How can a protein grip a surface made largely of prolines, glycines and greasy side chains, with charges scattered among them? Nonpolar groups reward a close fit, while polar groups need partners to replace the water they lose. This site on an Actinomycetota CoA pyrophosphatase poses that problem to a nanobody.

Target: MARARGGHQHIPRPPHVEAGHPPPWSALDNGARAVDVERVRRAVKAAPPGRPLAPTAPGAQAAAVLVPVFEEDGLARLVLTRRSTDLPSHQGQVAFPGGKVHPGETSEAGALREAHEEVGIRPEEVDVVGPLEELATVAGGFVLAPFVGVLPGRPALVPNPGEVARVFDVAFADLLEAGVYHGERWELPGVGERPMHFFDIDGETVWGATARILHDLLVVVTSSLR

Starting nanobody: QVQLQESGGGLVQAGGSLRLSCAASGNIYILLAGGWYRQAPGKERELVAGINLNRIADYADSVKGRFTISRDNAKNTVYLQMNSLKPEDTAVYYCAVVATGPDDPFHPNLYWGQGTQVTVSS

Predicted complex (target, then binder):
């Protein structure tokens, strides 16, 4: 039996879900889907500054992630983790390395610290190219700062087994392939209508904040040629 | 890992009142949002009322001015006060909660109660 493209992550869909828009990159030629690290670097540096998020209520927490990017065989790849879970019938959620930002710590420093703790990426080897737009997580509670960091090559990863069940990497070109991305629109109690992003890739289904970061990064990278 | 205990349903005459409660228990870090859905026989489940972490509430048009949603964060409990009840409010009412556990605050889950019957007679 062929392995499914996606995984068995728990996805708590509400009763009514509508289709989202097709991927913004759906019209790209196959040749234009070949993305190298220099294209990622230029696109991230050239992206317009994100709008500041509105001040949040007391209790909102700052979080940060590293989007680790490296080049192999002329193609950019990014590193993802699958978190550990104690539910054997469900795969853990897919996330970039990251977590809460400590008091007195910058978000960039927090992203680098968490990546080192979770998967062994050495902060001194990361060329942080820039932030992506900050985002509030679904239903609030966190403001998440993503940082794109270019590694010198394929990293020697050391996953923390208490936190990380799997570490893997995927090519930007593979994320852009037809059938990998789909969007949905969810209505949630007390939250309202929200766009949701999904990627089925490498035996995993990526959704939530991670998929939103992937979507936004792919838009930035694919729009840089216009 | 998260369980919702609903209470407060039953039979009431038109014009009467009921108060539904939904207490969330288990491995909860933050109760981000909560709400009530209802489903009458032969109809789709519909959102009745929702309330977020900042206590901002929204309501279906059919219940505005009659129903009030509230929350008690110390008890992880959401309440629906239903006044001026009409026979068309007869339905099974389902609590729904958006919450995170302590191990994954970035992927909140949606949890459902088992439902409680509300019957409004003339």
């Amino acid at each position: 039996m062929a392995r499914a493209r996606g995984g068995h992550q728990h996805i708590p869909r509400p009763p009514h879900v509508e289709a989202g828009h097709p991927p913004p990159w759906s019209a790209l030629d196959n040749g234009a889907r070949a993305v190298d690290v220099e294209r990622v670097r230029r696109a991230v540096k050239a992206a317009p500054p994100g709008r500041p998020l509105a001040p949040t209520a007391p209790g909102a927490q700052a979080a940060a992630v590293l989007v680790p990017v490296f080049e192999e065989d002329g193609l950019a790849r990014l590193v993802l983790t699958r978190r550990s879970t104690d539910l054997p019938s469900h795969q853990g959620q897919v996330a970039f390395p990251g977590g809460k930002v400590h008091p007195g710590e910058t978000s960039e420093a927090g992203a680098l610290r968490e990546a080192h703790e979770e998967v062994g990426i050495r902060p001194e080897e990361v060329d942080v190219v820039g932030p992506l737009e900050e985002l509030a997580t679904v239903a609030g509670g966190f403001v998440l700062a993503p940082f794109v960091g270019v590694l010198p090559g394929r990293p020697a990863l050391v996953p923390n087994p208490g936190e990380v069940a799997r570490v893997f990497d995927v090519a930007f070109a593979d994320l852009l392939e037809a059938g990998v991305y789909h969007g949905e629109r969810w209505e949630l109690p007390g939250v309202g209508e929200r766009p949701m992003h999904f990627f089925d890739i490498d035996g995993e289904t990526v959704w939530g904040a991670t998929a939103r970061i992937l979507h936004d990064l792919l838009v930035v990278v694919t729009s840089s040629l216009r | 890992q998260v369980q919702l205990q609903e209470s407060g349903g039953g039979l009431v005459q038109a014009g009467g009142s009921l108060r539904l409660s939904c207490a969330a228990s288990g491995n909860i870090y933050i109760l981000l949002a909560g709400g009530w859905y209802r489903q009458a026989p032969g109809k789709e489940r519909e959102l009745v009322a929702g309330i977020n972490l900042n206590r901002i509430a929204d309501y279906a048009d059919s219940v505005k001015g009659r129903f009030t949603i509230s929350r008690d964060n110390a008890k992880n409990t959401v309440y629906l006060q239903m006044n001026s009840l009409k026979p068309e409010d007869t339905a099974v009412y389902y609590c729904a909660v958006v919450a995170t556990g302590p191990d994954d605050p970035f992927h909140p889950n949606l949890y459902w109660g088992q439902g409680t019957q509300v019957t409004v007679s003339s």

All structures and effects here are computed predictions of the interface, not measurements. Numbering is sequential along each chain, without an antibody scheme. Every substitution is in the binder, and each step modifies the baseline, the best design so far, which only an improvement replaces.

## Step 1: G50A and P108G

Q: Are G50A and P108G likely to make the binder stickier?

A: No, likely far less sticky. G50 grazes target P189 and G190, while P108 brushes target P12, V138 and W207. The variant has no reliable pose. The added methyl may crowd the target, or the missing ring may cost nonpolar contact.

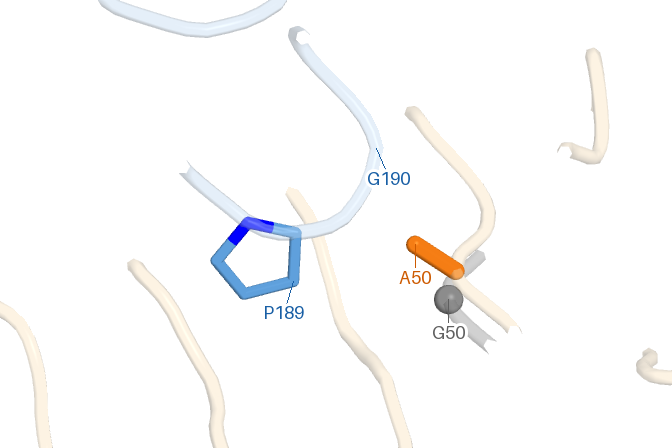
G50A beside target P189 and G190, with the old side chain gray, the new orange and target residues blue. In every panel, a dashed line is a polar contact in that particular model; the text counts only contacts that most of the models share.

## Step 2: H107T and L110E

Q: What do H107T and L110E do to the interaction?

A: They are predicted to loosen it greatly. In CDR3, H107 rests against target Q93 and W207, and L110 against target P12, P14 and P189. No convincing pose remains, perhaps because threonine cannot replace a ring and prolines offer glutamate no charged partner.

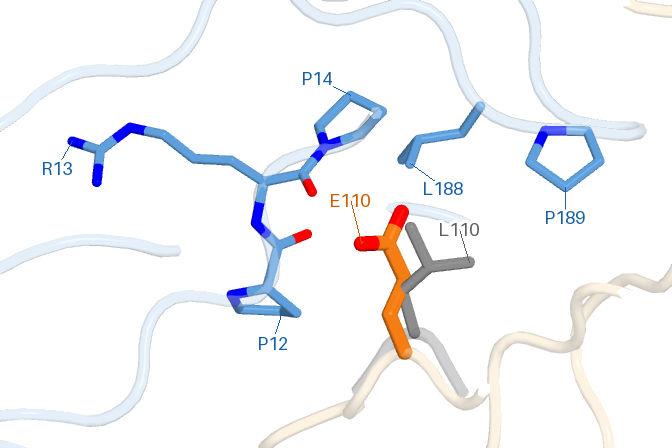
L110E, overlaid on the baseline pose, near target P12, P14 and P189.

## Step 3: Y29V and H107Y

Q: How does the Y29V, H107Y variant fare against the baseline?

A: Far worse in prediction, with its placement uncertain. Valine cannot make Y29's hydrogen bonds to target Q61 and K100, and tyrosine may be too large for H107's place against target W207.

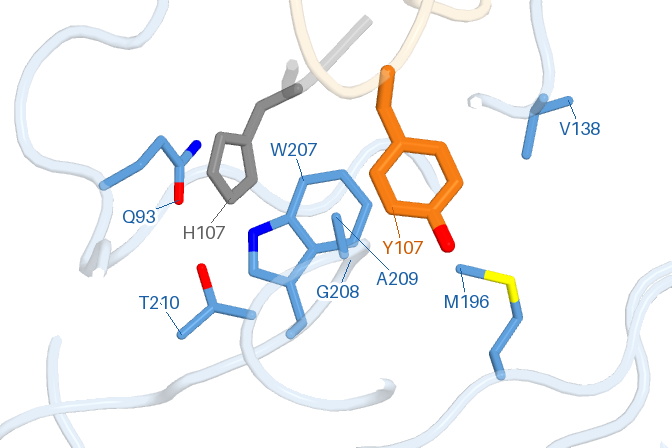
H107Y near target Q93, W207 and G208.

## Step 4: G50A and N52S

Q: Do G50A and N52S leave binding better or worse?

A: Much worse, as modelled. Both CDR2 residues border target G190, with N52 lying against it, and the variant finds no dependable pose. G50A's second appearance suggests little room here, without isolating the cause.

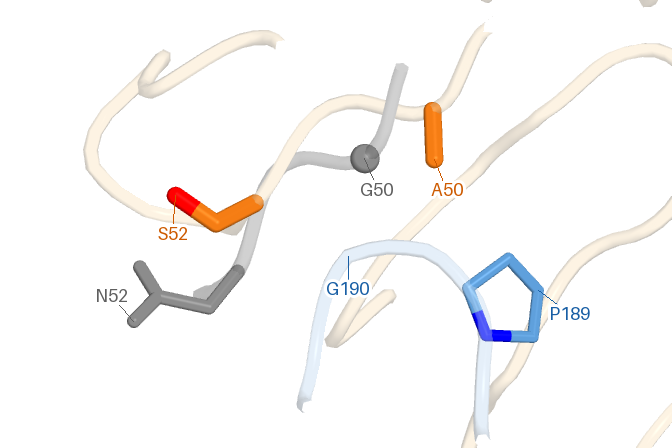
G50A and N52S beside target P189 and G190.

## Step 5: H107Y and L110G

Q: Are H107Y and L110G likely to make the binder stickier?

A: No, likely much less sticky. Glycine removes the side chain covering the target's prolines, while tyrosine enlarges the ring beside target Q93 and W207. Either could explain the lack of a settled pose.

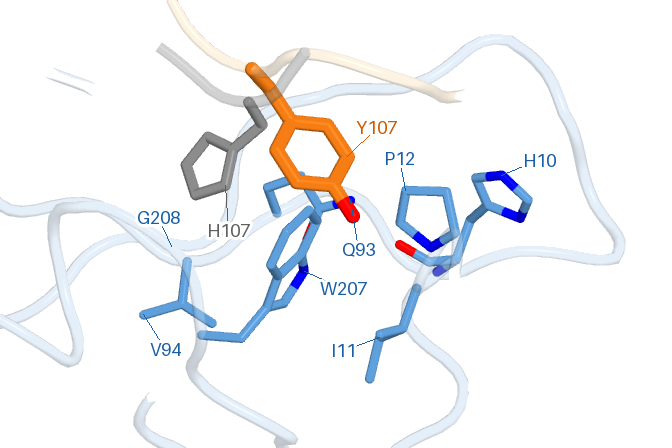
H107Y, overlaid on the baseline pose, near target Q93, V94 and W207.

## Step 6: Y29D

Q: What does Y29D do to the interaction?

A: It tightens the predicted interaction, and joins the baseline. This CDR1 position trades hydrogen bonds with target Q61 and K100 for a salt bridge to K100, so charge pairing plausibly helps. Binder L53 and N54 also reach target A57, while binder F106 exchanges target A63 and F142 for V65.

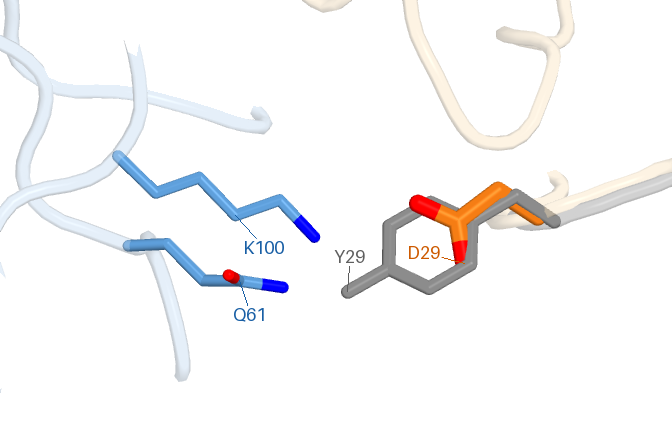
Y29D with target Q61 and K100.

## Step 7: G50T and P105V

Q: How does the G50T, P105V variant fare against the baseline?

A: It is predicted to fare far worse. T50 presses on target P189, and V105 keeps proline's contact with target F142. But the binder shifts, gaining some contacts while losing D29's salt bridge and L47's contact with target P189. Bulk at position 50 may displace it.

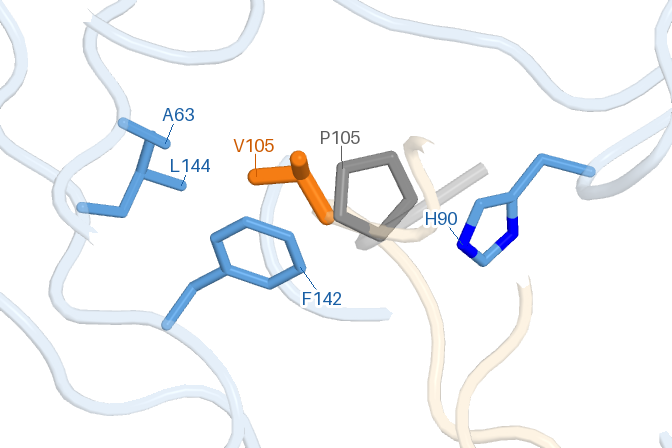
P105V near target A63, F142 and L144.

## Step 8: F106S

Q: Does F106S leave binding better or worse?

A: Neither; predicted binding looks about equal, so F106 stays. Serine gives up the ring's packing against target V65, G98, L144 and A209 but keeps a backbone hydrogen bond with A209. The contacts do not explain why the loss costs so little.

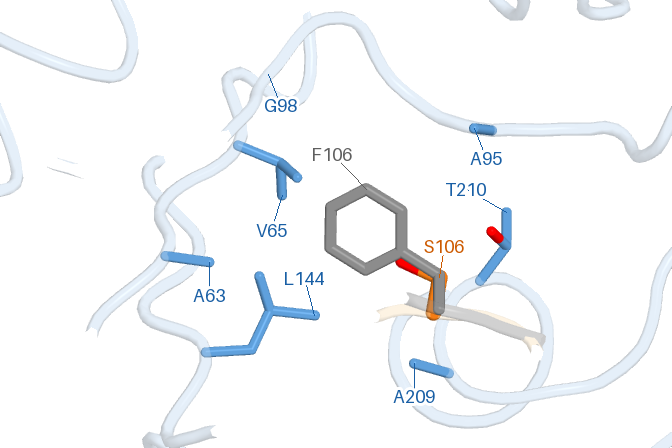
F106S near target V65, G98, L144 and A209.

## Step 9: I51D and H107Q

Q: Are I51D and H107Q likely to make the binder stickier?

A: No, likely far less sticky, with no trustworthy pose. H107 now hydrogen-bonds to the backbone of target V94 and W207 besides packing, a geometry glutamine may not reproduce. I51 only skims target G190, but a charge there could disturb the nanobody's fold.

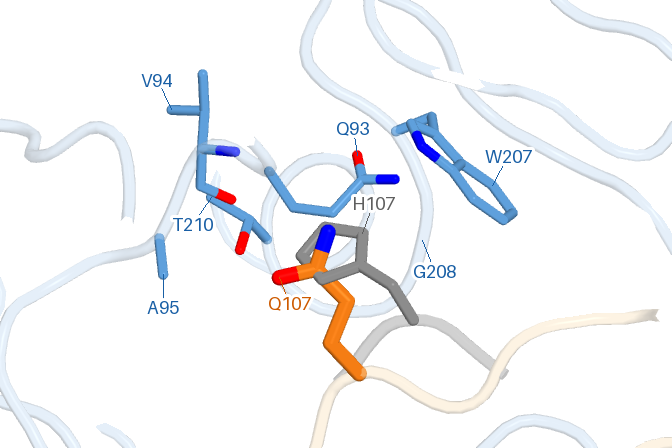
H107Q near target Q93, V94 and W207.

## Step 10: L53R and L110S

Q: What do L53R and L110S do to the interaction?

A: They loosen it sharply in the model, leaving the pose unresolved. L53 contacts target A57, and L110 covers target P12 and P14. Both nonpolar patches probably suit leucine better than a charged or small polar group.

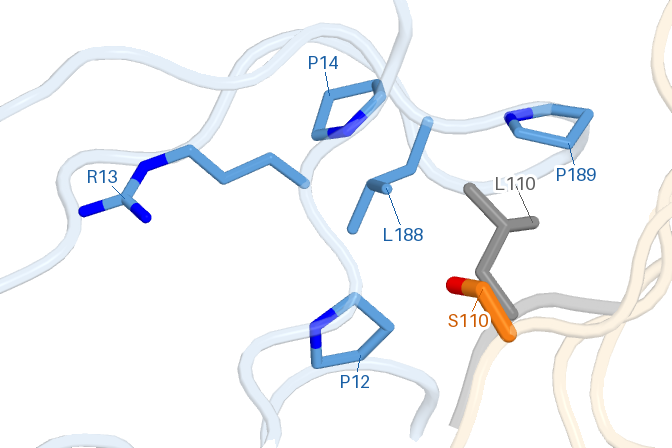
L110S near target P12, P14 and P189.

## Step 11: D103P

Q: How does D103P fare against the baseline?

A: It is expected to fare worse. D103 just reaches target R83, whereas proline makes no lasting contact. D29's salt bridge and binder N54's contact with target A57 also disappear, suggesting that proline's constrained backbone alters how the binder sits.

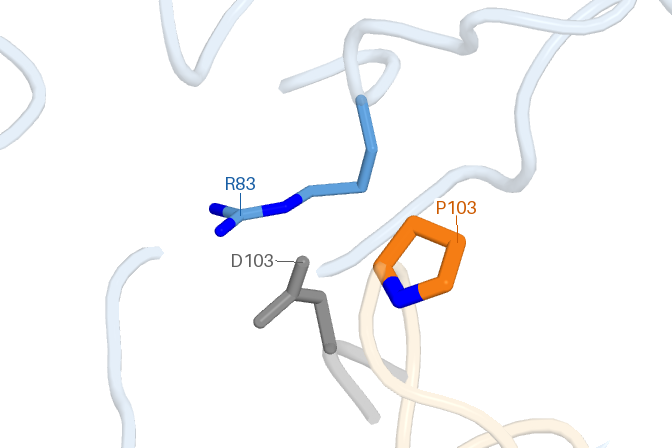
D103P near target R83.

## Step 12: G35Y and L110Q

Q: Do G35Y and L110Q leave binding better or worse?

A: Far worse in prediction, and no clear pose emerges. G35 lightly touches target P189, where a tyrosine may not fit. Glutamine brings a polar tip to L110's place on target P12 and P14.

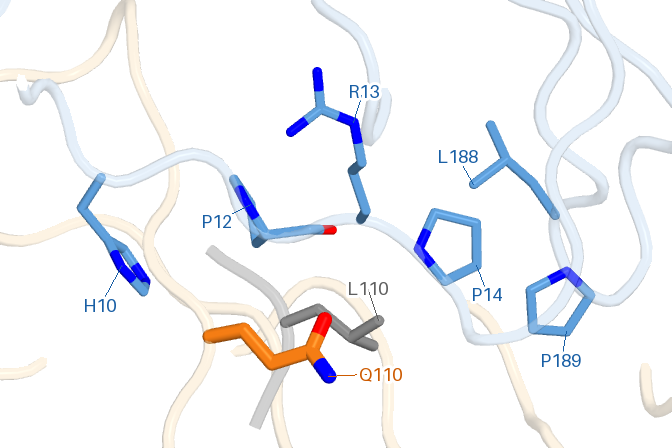
L110Q near target P12, P14 and P189.

## Step 13: D29Y and P105S

Q: Are D29Y and P105S likely to make the binder stickier?

A: No, likely much less sticky. Y29 hydrogen-bonds to target Q61 and the G59 backbone, but the K100 salt bridge is gone. S105 scarcely reaches target F142, which proline lay against, and binder F106 loses target A209. Reversing step 6 probably explains part of the decline.

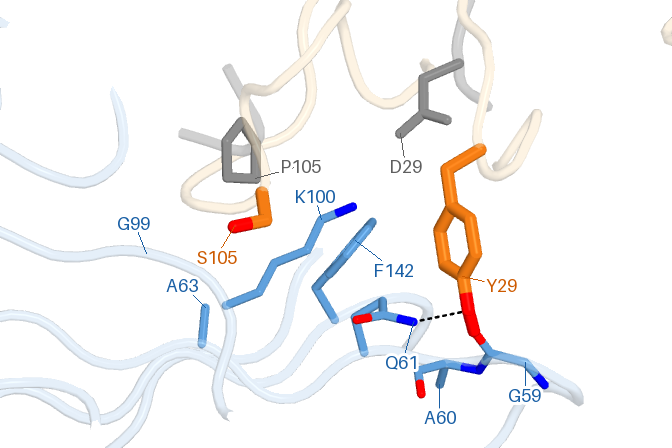
D29Y and P105S near target G59, Q61, K100 and F142.

## Step 14: D104S and P108W

Q: What do D104S and P108W do to the interaction?

A: They are predicted to tighten it, and both enter the baseline. Where P108 meets only target V138, tryptophan spans target P12, V138, W186, L188 and W207. Serine loses D104's faint contact with target Q93. Binder N109 gains a hydrogen bond to target H10, though the contacts with target A57 go. Filling the hydrophobic patch is a plausible explanation, but neither substitution is tested alone.

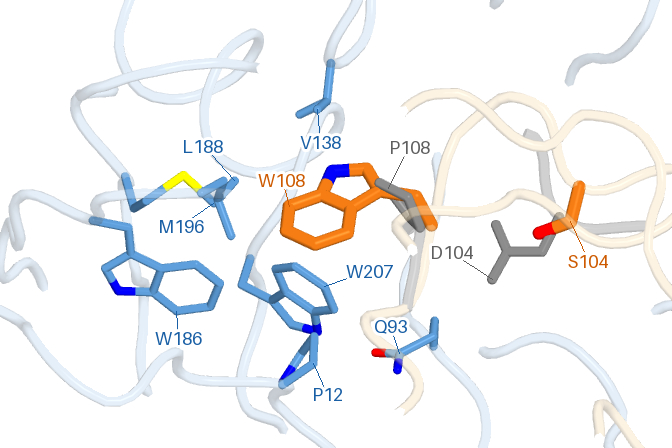
P108W and D104S near target Q93, V138, W186, L188 and W207.

## Step 15: I51L and N52L

Q: How does the I51L, N52L variant fare against the baseline?

A: Worse, as computed. Position 51 still grazes target G190, while L52 turns a light touch into packing against target A139 and G190. However, binder A33 loses target G190 and binder L47 loses target E187, so the new contact may come at their expense.

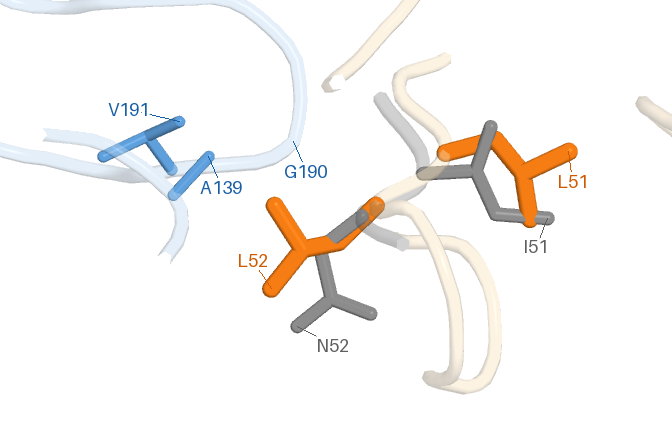
N52L and I51L near target A139, G190 and V191.

## Step 16: I30W and A33T

Q: Do I30W and A33T leave binding better or worse?

A: Better in prediction, and both are kept. Position 30 moves from target F142 onto A139, G140 and G141, whose exposed backbone may suit a flat ring. T33 retains target G190 and adds V191. Binder W108 swaps target P12 for M196, though binder D58 nears the like charge of target E187. The credit cannot be divided.

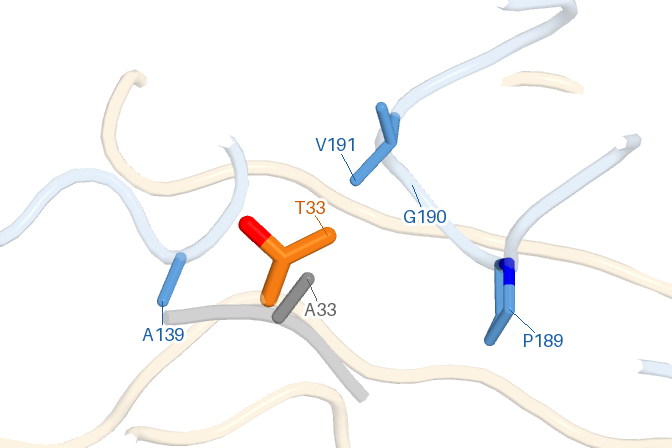
A33T near target P189, G190 and V191.

## Step 17: N52D and I56S

Q: Are N52D and I56S likely to make the binder stickier?

A: No, likely about unchanged, so neither is kept. Position 52 still just brushes target G190, and position 56 has no steady contact either way. New contacts elsewhere, including a backbone hydrogen bond between binder G34 and target G190, bring no clear benefit.

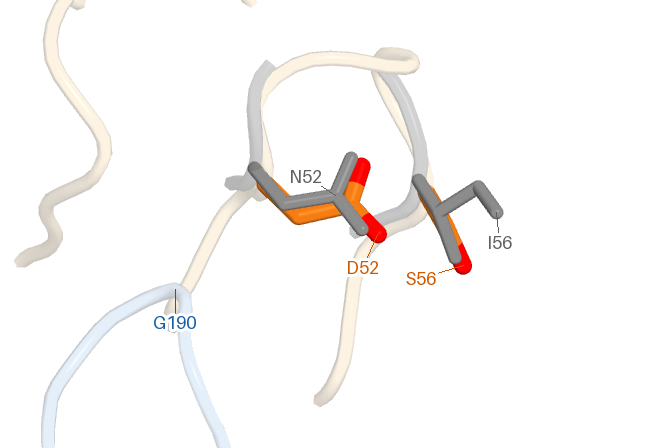
N52D and I56S, with target G190.

## What this target wants

The best design comes from step 16 and carries Y29D, I30W, A33T, D104S and P108W. Its predicted interface is confident and far better than the starting one.

Final nanobody: QVQLQESGGGLVQAGGSLRLSCAASGNIDWLLTGGWYRQAPGKERELVAGINLNRIADYADSVKGRFTISRDNAKNTVYLQMNSLKPEDTAVYYCAVVATGPDSPFHWNLYWGQGTQVTVSS

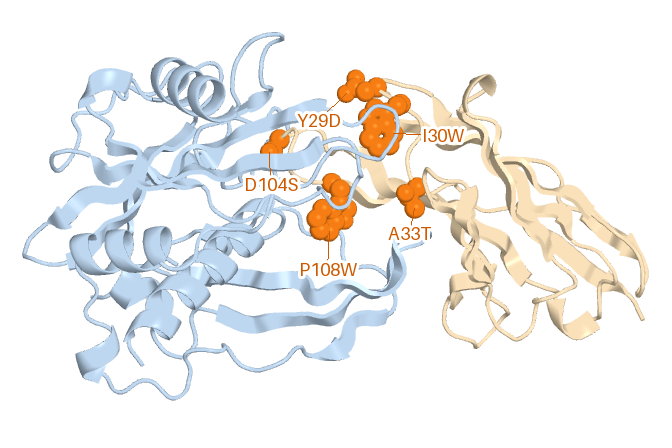
The final complex, with the target pale blue, the binder pale orange and substituted side chains as orange spheres.

The predictions favor broad nonpolar contact, led by CDR3. Binder W108 covers the patch around target V138, W186 and W207, H107 combines packing with a backbone hydrogen bond at target W207, and L110 lies on the target's prolines. In CDR1, a flat W30 and compact T33 meet the target loops around G140 and G190. Framework Y37, R45, L47 and W112 add contacts around target P15 and P189. Binder F106 packs widely, yet serine does about as well when tested.

Aspartate is favored over tyrosine at binder position 29, although its salt bridge is not among the final contacts. At 103, the predictions favor aspartate, which ends up hydrogen-bonded to target T85, over proline. They also argue against enlarging binder G35 or G50, replacing P105 or H107, and making L110 polar or tiny, though each of these warnings rests on paired substitutions.